# A minibinder for GlcNAc-PI de-N-acetylase

The target is a bacterial GlcNAc-PI de-N-acetylase, or possibly one domain of it. Its binding site consists of several loops and an adjoining helix.

Target sequence: MKKSVLAIGGHPDDMEQFAGGTLLLLKQAGYAVTIAALTDGACGSKTETAEEIVAIRLEEAQKAAEKIGAKYINLGIRDGSIEYSLENVRKIAGLIRDVNPQIIITHPSKEDYMTDHWHTGALVNWAIPEAGHKNFDADTDVPSITPQPYLYHTDPQSLVGSAGQIVQVNTIVDISDVIEQKLATFATHESQMGFLAHRKKGNAVEKTRRWAITRGEQVRVEYGEGFNQELLAEYPRRNILIEMLPGRVYTI

Starting binder, 85 residues: MRKFNLLLIIWMPDGKLRVRVFPKVTIEKAIEKLREIGKELGDPEIEEFLEEVIEELKKNKRKYAYFDFQLPDGDDISVIFTGVS

Predicted complex (target, then binder):
């Protein structure tokens, strides 16, 4: 069993919000955790220039990764420019070869309001098999990897799909022991905590807690994180999170 | 005309949620629905938030949007637009 985990988000903050509890638990279980963001997050400000907010968000993401004990990598794609393209697949396949993970965690490949989220999920679905194909021209000198990583898709924003349905998940991780660490880690992204309207900002941290309560109730624990394991095509089908986090994982 | 699924989510502190869905609405219809919901809920802060959402939607050129507001009583409201056509 490989001792490496890779989480791939569209923007800085995504994997801390959607999977931070599971990443904390995996780190505590002895896995090397890498958090990657595809984009620089340049669109995440109403007042700073792109250069200013990119620098701020990089610092925030590095601090968040330190709180987990994870390595942070930014692929530097300009925010708002995630395209379903061979160029981006080559970058992601290269990252996957460099990390050589047991599992990959990423966004849904559909069922999220934000195109960057499900474009990221779709790109990762494409890139994983290519990381294992020796003749695929990935953006790295590292050879193709084997075995193919397991893939888990997080919950979408607010746990709902594009038609307003609560998305069904096939895996829930009990994160009750680390919920406060998760929320503190996510809160390190200070520039993103009050993005909408200066006068009436939402509380993204407390909303994230509520998502965890909702998922936890499904399996009778206080706080949970929801995932859909990718089972289609040639993906490995064993729910390996059960083995990686004994006693904390529920299959639904 | 651009059309959206409009989702309004009220998220309670205990993790319970209520979702209102208005599928395939134009911006004009979405404005109508947001104002109707504001009156139904009867909270001046919610009504002010929804008017701010409306103003931002009129400016927004993307096919999706997400807005969030925490009420003083602890409930949280999210308004989501997802492009459908």
């Amino acid at each position: 069993m490989k001792k490496s985990v890779l989480a791939i988000g569209g923007h800085p903050d995504d994997m801390e919000q959607f999977a931070g509890g599971t990443l904390l638990l995996l780190k505590q279980a002895g896995y090397a955790v890498t958090i990657a963001a595809l984009t620089d997050g340049a669109c995440g400000s109403k007042t700073e220039t792109a250069e200013e907010i990119v620098a701020i968000r990089l610092e925030e993401a590095q601090k968040a990764a330190e709180k987990i004990g994870a390595k942070y990598i930014n692929l530097g794609i300009r925010d708002g420019s995630i395209e379903y393209s061979l160029e981006n697949v080559r970058k992601i396949a290269g990252l996957i070869r460099d990390v050589n993970p047991q599992i990959i965690i990423t966004h849904p490949s559909k069922e999220d309001y934000m195109t960057d989220h499900w474009h990221t999920g779709a790109l990762v679905n494409w890139a994983i098999p290519e990381a294992g194909h020796k003749n695929f021209d990935a953006d790295t000198d590292v050879p193709s990897i084997t075995p193919q990583p397991y893939l888990y898709h997080t919950d979408p924003q607010s746990l709902v799909g594009s038609a307003g349905q609560i998305v069904q998940v096939n895996t829930i991780v009990d994160i009750s022991d680390v919920i406060e660490q998760k929320l503190a880690t996510f809160a390190t992204h200070e520039s993103q905590m009050g993005f909408l309207a200066h006068r009436k900002k939402g509380n993204a941290v407390e909303k994230t807690r509520r998502w965890a309560i909702t998922r936890g109730e499904q399996v009778r624990v206080e706080y949970g994180e929801g995932f859909n394991q990718e089972l289609l095509a040639e993906y490995p089908r064993r729910n390996i999170l059960i083995e990686m986090l004994p006693g904390r994982v529920y299959t639904i | 005309m651009r059309k959206f699924n409009l989702l309004l989510i009220i998220w309670m502190p205990d993790g319970k949620l209520r979702v209102r869905v208005f599928p395939k609405v134009t911006i004009e219809k979405a404005i109508e629905k947001l104002r109707e919901i504001g009156k139904e809920l009867g909270d001046p802060e919610i009504e002010e938030f929804l008017e701010e959402v409306i103003e931002e939607l009129k400016k927004n050129k993307r096919k999706y949007a997400y807005f969030d507001f925490q009420l003083p009583d602890g409930d949280d409201i999210s308004v989501i637009f997802t492009g459908v056509s």

On the target, the site takes in a patch at Tyr113 to Thr115, a loop from Gln157 to Ile166, and a basic loop from Arg199 to Asn203 that leads into the helix bearing Lys207, Arg210 and Thr214. The binder meets it mainly with four strands and its second helix. All structures and binding effects here are computed rather than measured. Each round makes one or more replacements in the parent, the best design so far, and is compared with it.

1. Once Met12His, Leu17Phe and Lys24Asn are in the sequence, predicted affinity is higher. On strand 2, Phe17 rests against target Ile166 as the leucine did, and its larger ring may cover that nonpolar side chain better. Position 12 still only grazes target Arg210, and position 24 has no lasting contact. Elsewhere, binder Thr82 settles against target Ser162 while binder Val19 leaves target Gly164. No single replacement can be credited, and all three enter the parent.

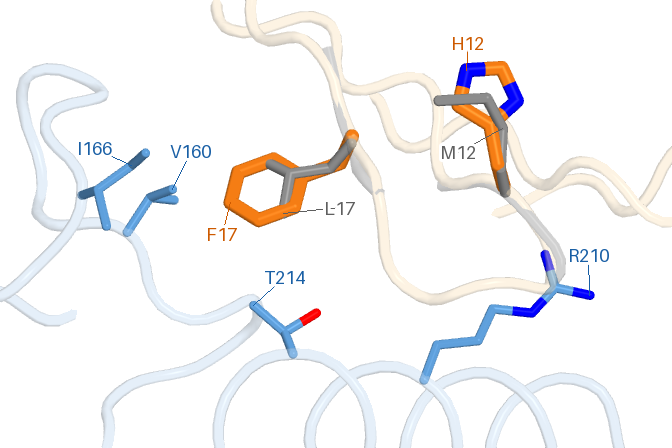
Leu17Phe and Met12His near target Ile166 and Arg210, with old side chains gray, new ones orange and target residues blue. Each close-up shows one of several predicted models, with close polar atoms joined by dashes; only those that persist from model to model count as bonds in the text.

2. Introducing Asp68Phe into the binder lowers its predicted affinity for the target. Asp68, on strand 3, forms a salt bridge with target Lys207, which an uncharged ring cannot do. The binder adopts a different pose, with Phe68 just brushing target Lys63, suggesting that the charge pair helps position it. The parent is kept.

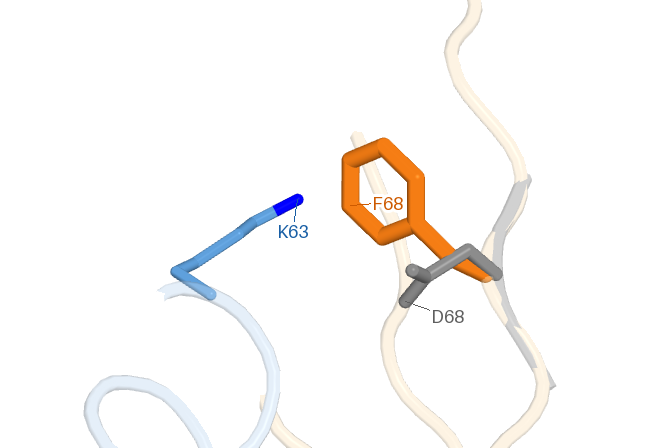
Asp68Phe and target Lys63, with the old binder laid onto the new pose.

3. Here is what Glu45Asp does to this binder: it leaves modelled affinity about unchanged. Glu45, on helix 2, has no stable target contact, whereas the shorter aspartate forms salt bridges with target Arg199 and Lys200. These pairs may only just repay the cost of shedding water. The replacement is not carried forward.

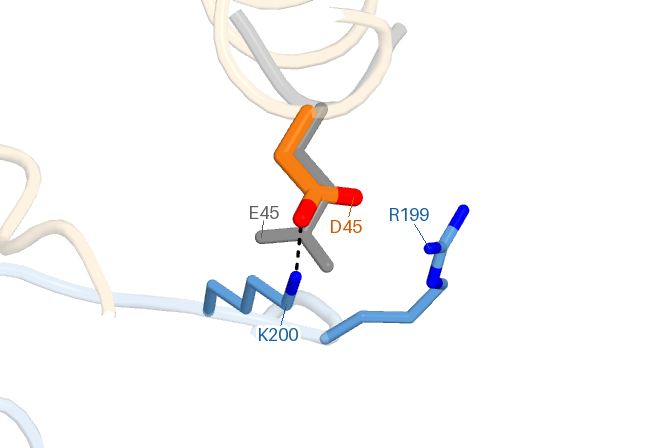
Glu45Asp with target Arg199 and Lys200.

4. With Asn5Asp, Lys16Ser and Gln70Ser in the sequence, affinity is expected to be much lower. Positions 5 and 70 touch the target only lightly before and after, and position 16 makes no sustained contact. The losses lie elsewhere: the backbone hydrogen bond of binder Trp11 and the packing of binder Pro13, both with target Arg210, and the hydrogen bond from binder Thr82 to target Ser162. The contacts do not reveal which replacement is responsible, and none is kept.

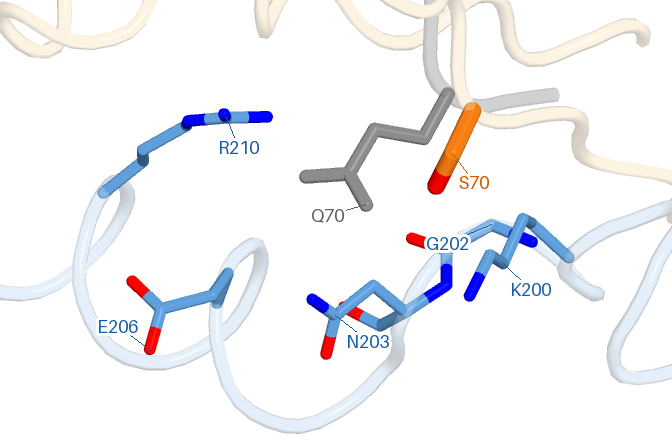
Gln70Ser with target Lys200, Gly202 and Asn203.

5. Introducing His12Phe and Asp68Glu lowers computed affinity. Position 12, on strand 1, remains marginal. Glu68 keeps the salt bridge to target Lys207 and reaches target Gly202 and Asn203, but binder Tyr66 and Thr82 lose their hydrogen bonds to target Ser158 and Ser162, respectively. The longer acid may nudge the sheet out of place, although its effect is not isolated. The parent stands.

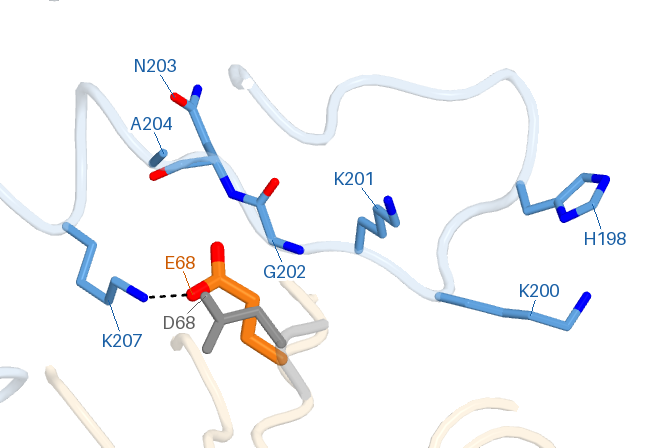
Asp68Glu with target Gly202, Asn203 and Lys207.

6. Here is what Asp14Ser, Arg62Phe and Phe67Leu do together: they lower predicted affinity. Loop position 14 still skims target Ile213, while positions 62 and 67 give up faint contacts. Binder Phe69 gains packing against target Lys200, and binder Thr82 loses its hydrogen bond to target Ser162. These small shifts offer no clear explanation, and the set is dropped.

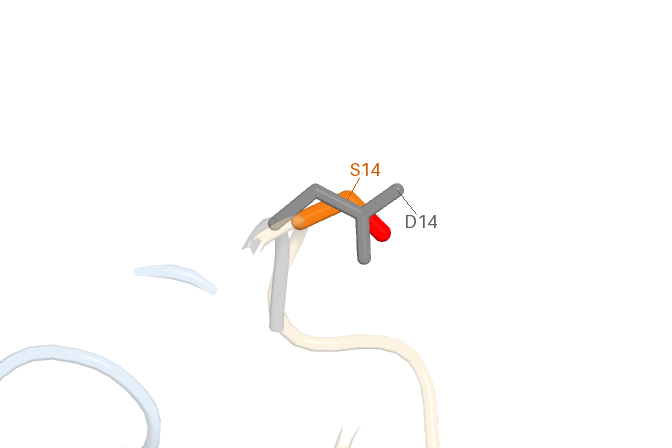
Asp14Ser, with no target residue near enough to draw.

7. Once Thr82Val is in place, modelled affinity is higher. On strand 4, threonine lies against target Tyr113 and Ser162 and hydrogen bonds to the latter's backbone. Valine, of similar shape but with a methyl for the hydroxyl, keeps the packing without the bond. A nonpolar group may simply sit better beside the tyrosine ring. This design becomes the parent.

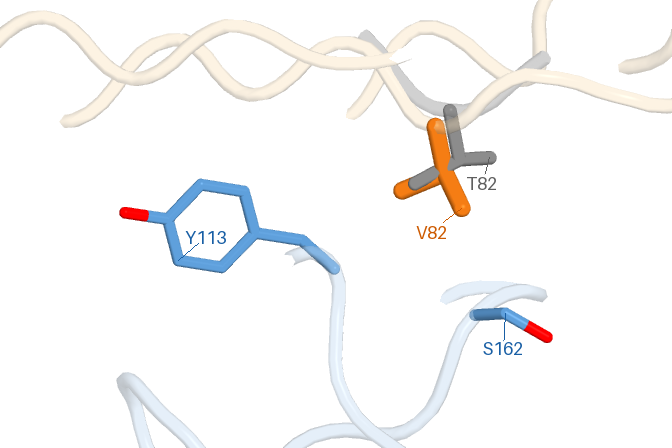
Thr82Val with target Tyr113 and Ser162.

8. Introducing Phe81Lys sharply lowers predicted affinity. Phe81, on strand 4, only grazes target Tyr113, yet the variant cannot be placed on the target with any certainty. The ring may support the binder's own fold in a way that a charged side chain cannot. The parent keeps Phe81.

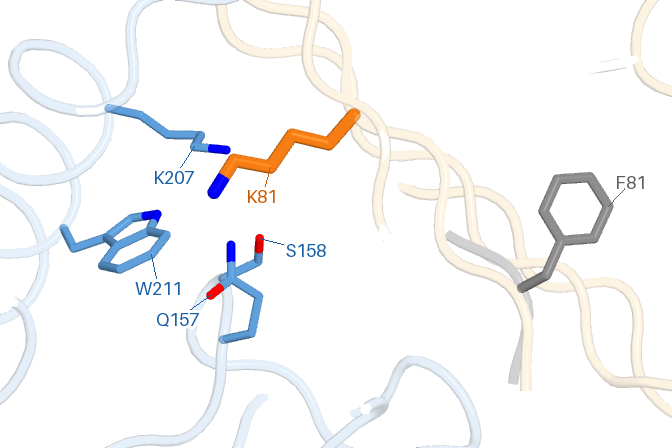
Phe81Lys laid onto the parent's pose, with target Gln157, Ser158, Lys207 and Trp211.

9. Here is what Phe69Asp does: it lowers computed affinity. The strand 3 phenylalanine brushes the target's basic loop, while aspartate forms a salt bridge there with Arg199. Binder Asp76 also pairs with target Arg210, but binder Tyr66 stops packing against target Lys207. The new charge pairs apparently fail to make up for the ring, so the parent stays.

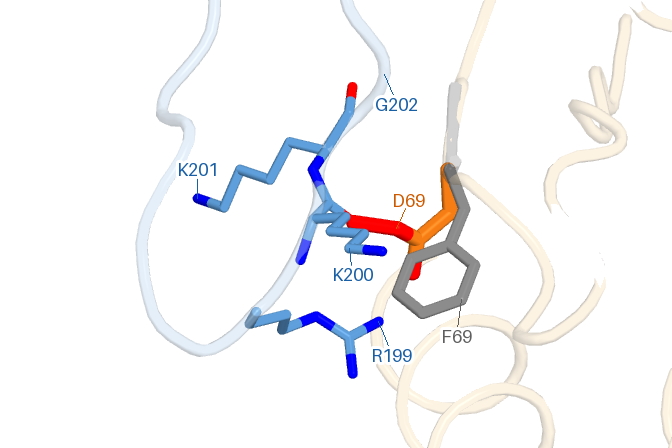
Phe69Asp with target Arg199 to Gly202.

10. Once Gly15Ser is in the sequence, expected affinity is far lower. Gly15, on strand 2, makes a backbone hydrogen bond to target Thr214, whereas serine leans on target Ile213. Binder Trp11 loses its backbone bond to target Arg210, and binder Pro13 and Phe17 lose packing on the same helix. Even a small side chain seems to disturb this close backbone approach. Glycine is retained.

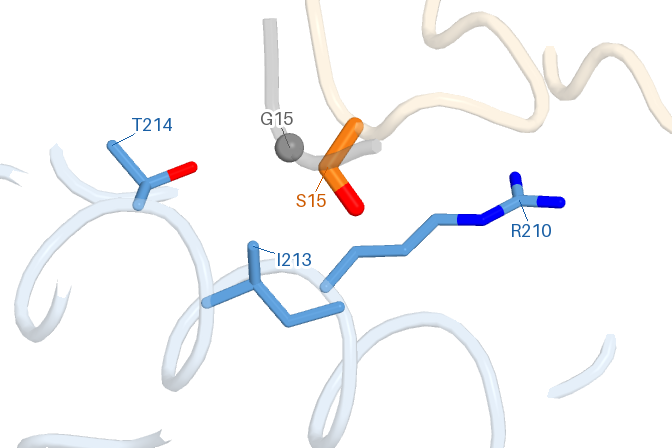
Gly15Ser with target Arg210, Ile213 and Thr214.

11. Introducing Leu7Ala and Tyr64Met greatly lowers predicted affinity. In the parent, Leu7 on strand 1 meets target Gly164, and Tyr64 on strand 3 lies against target Tyr113 and Met114. The variant has no reliable pose, so its contacts are unknown, though weakening two separate packing sites is a plausible cause. Neither replacement is kept.

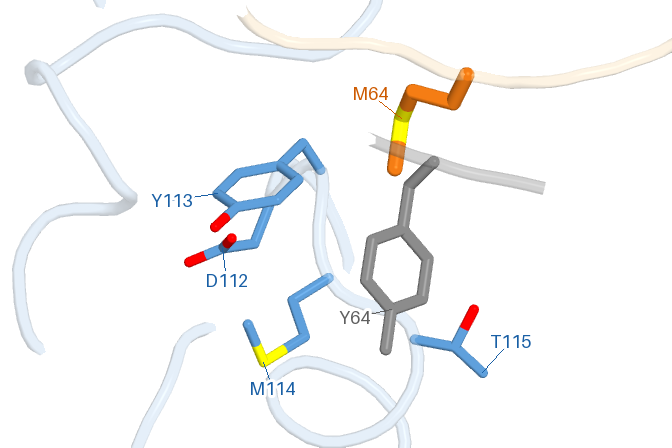
Tyr64Met with target Tyr113, Met114 and Thr115.

12. Here is what Tyr64Val does by itself: it lowers modelled affinity steeply. Valine still reaches target Tyr113 and Met114, and binder Asp76 gains a salt bridge to target Arg210. However, binder Asn5 and Trp11 lose hydrogen bonds to target Ser162 and Arg210, and binder Pro13 loses its packing. The tyrosine's bulk may set how the whole sheet sits. The parent is unchanged.

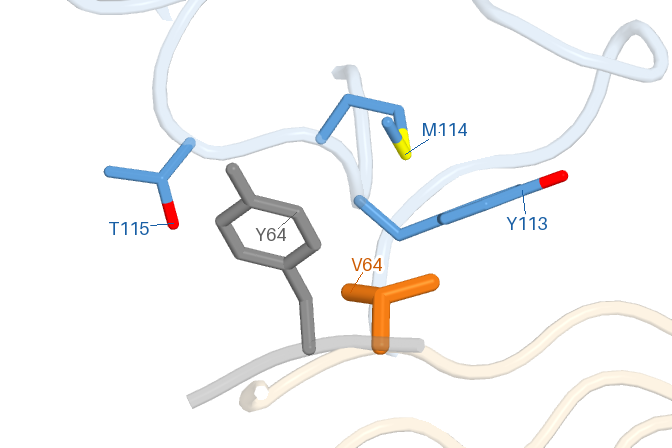
Tyr64Val with target Tyr113, Met114 and Thr115.

13. With Phe67Met and Asp68Asn in the sequence, predicted affinity is much lower. Position 67 loses a slight contact with target Arg199. Asn68 still touches target Lys207 but lacks the salt bridge and the backbone bond to target Gly202, and binder Tyr66 loses its hydrogen bond to that lysine. This fits a need for negative charge at 68, though Met67 may contribute. Both are discarded.

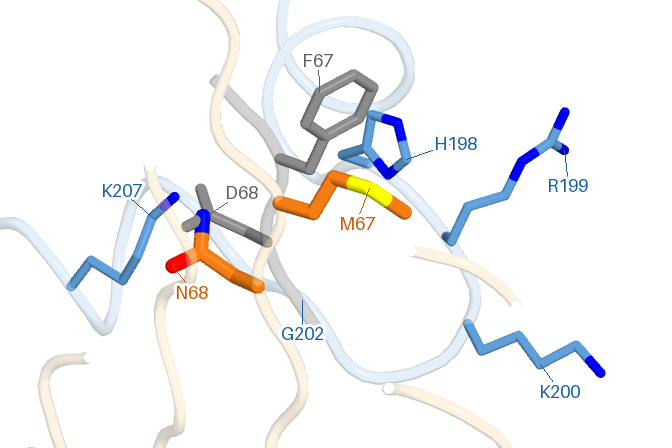
Asp68Asn and Phe67Met with target Arg199, Gly202 and Lys207.

14. Introducing Trp11Arg, Phe17Lys and Gln70Lys lowers computed affinity. Binder Trp11 nestles among target Ser158, Leu159, Arg210 and Trp211, and binder Phe17 covers target Ile166 and Thr214. The variant takes another pose, in which Arg11 and Lys17 pair with target Glu59, Arg11 lies near the like charge of target Lys63, and Lys70 has no steady partner. Trading rings for positive charges probably suits the original, basic site poorly. The parent is retained.

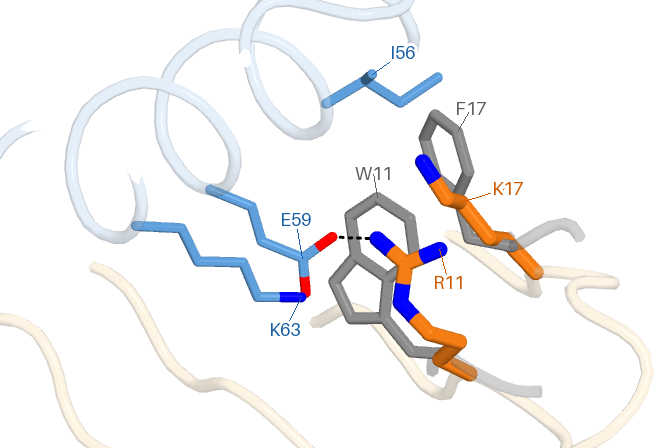
Trp11Arg and Phe17Lys with target Ile56, Glu59 and Lys63, the old binder laid onto the new pose.

15. Here is what Leu7His and Tyr66Phe do: they lower predicted affinity by a wide margin. His7 keeps contact with target Gly164 and adds Ala163. Binder Tyr66 hydrogen bonds to target Gln157, Ser158 and Lys207, while phenylalanine makes none of these bonds and shifts onto target Met114. Binder Asn5 and Val82 also lose contacts with target Ser162. The missing hydroxyl is a likely cause, but it is not tested alone. The parent stands.

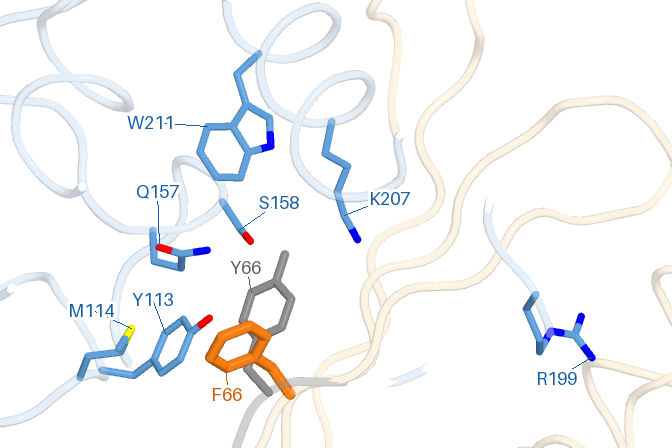
Tyr66Phe with target Met114, Gln157, Ser158 and Lys207.

16. Once Gln70Met and Ser78Glu are in the sequence, modelled affinity is higher. Both original residues only skim the target. Met70, on strand 3, now packs against target Asn203 and Glu206, and Glu78, on strand 4, hydrogen bonds to target Ser158, which binder Tyr66 releases. A flexible nonpolar chain and a longer polar one seem to firm up loose contacts, though their shares cannot be separated. Both enter the parent.

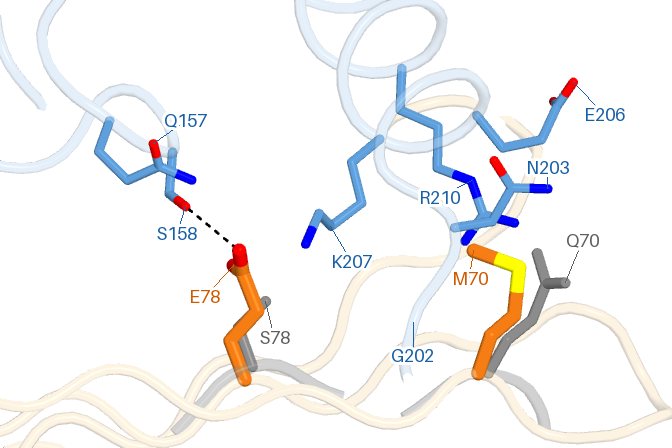
Gln70Met and Ser78Glu with target Ser158, Asn203 and Glu206.

17. Introducing Asp14Met and Met70Val lowers expected affinity. Position 14 remains in glancing contact with target Ile213. Val70 meets target Gly202 instead of Asn203 and Glu206, and binder Pro13 comes off target Arg210, despite new contacts for binder Phe17 and Asp76. The short, branched valine may lack the necessary reach, although Met14 could also matter. Neither is kept.

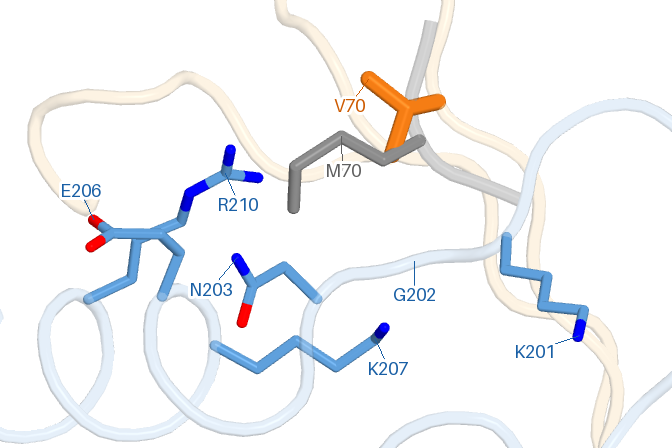
Met70Val with target Gly202, Asn203 and Glu206.

18. Here is what Asn5Tyr, Trp11Leu and Tyr66Asn do: they lower predicted affinity. Tyr5 loses the hydrogen bond to the backbone of target Ser162. Leu11 holds on to target Arg210 but no longer reaches target Ser158, Leu159 or Trp211. Asn66 only brushes target Tyr113, without the tyrosine's hydrogen bonds. Any of these losses could outweigh gains such as a salt bridge from binder Glu78 to target Lys207. The parent stays.

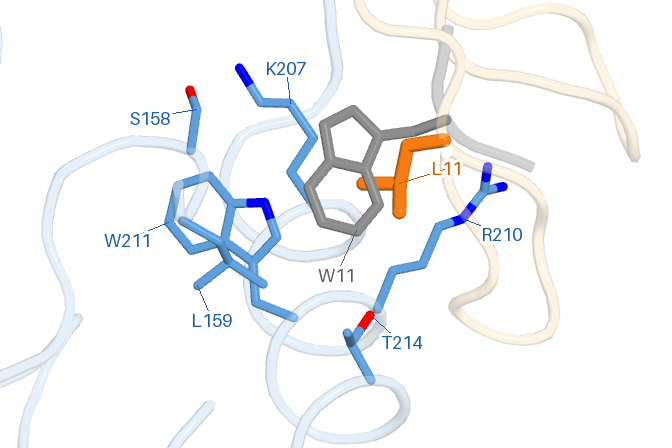
Trp11Leu with target Ser158, Leu159, Arg210 and Trp211.

The best design overall comes from round 16. It carries Met12His, Leu17Phe, Lys24Asn, Gln70Met, Ser78Glu and Thr82Val, and is predicted to bind far better than the start, with a confidently modelled interface.

Final sequence: MRKFNLLLIIWHPDGKFRVRVFPNVTIEKAIEKLREIGKELGDPEIEEFLEEVIEELKKNKRKYAYFDFMLPDGDDIEVIFVGVS

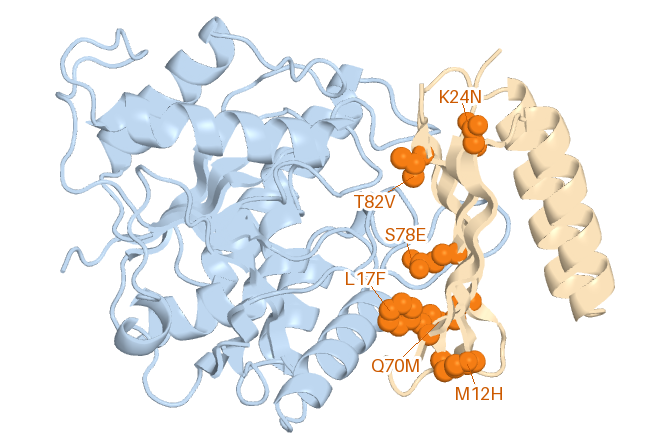
The final complex, with the target pale blue, the binder pale orange and side chains that differ from the start as orange spheres.

The predictions favor a sheet that presents large aromatic side chains: binder Trp11 between target Leu159 and Arg210, binder Tyr64 on target Tyr113 and Met114, and binder Tyr66 with its hydroxyl toward target Gln157 and Lys207. They also favor a short acid at binder position 68 to pair with that lysine, glycine at 15 beside the target helix, valine at 82, and phenylalanine at 69 and 81 despite their slight contacts. Binder Phe17, Met70 and Glu78 supply packing and a hydrogen bond, though the support for them comes from grouped replacements.

The modelled results argue against shrinking the interface rings or exchanging them for positive charges, removing the charge at 68, and adding a side chain at 15. Extra salt bridges to the basic loop bring no predicted gain, and designs that lose the backbone hydrogen bonds to target Arg210 or Thr214 fare poorly.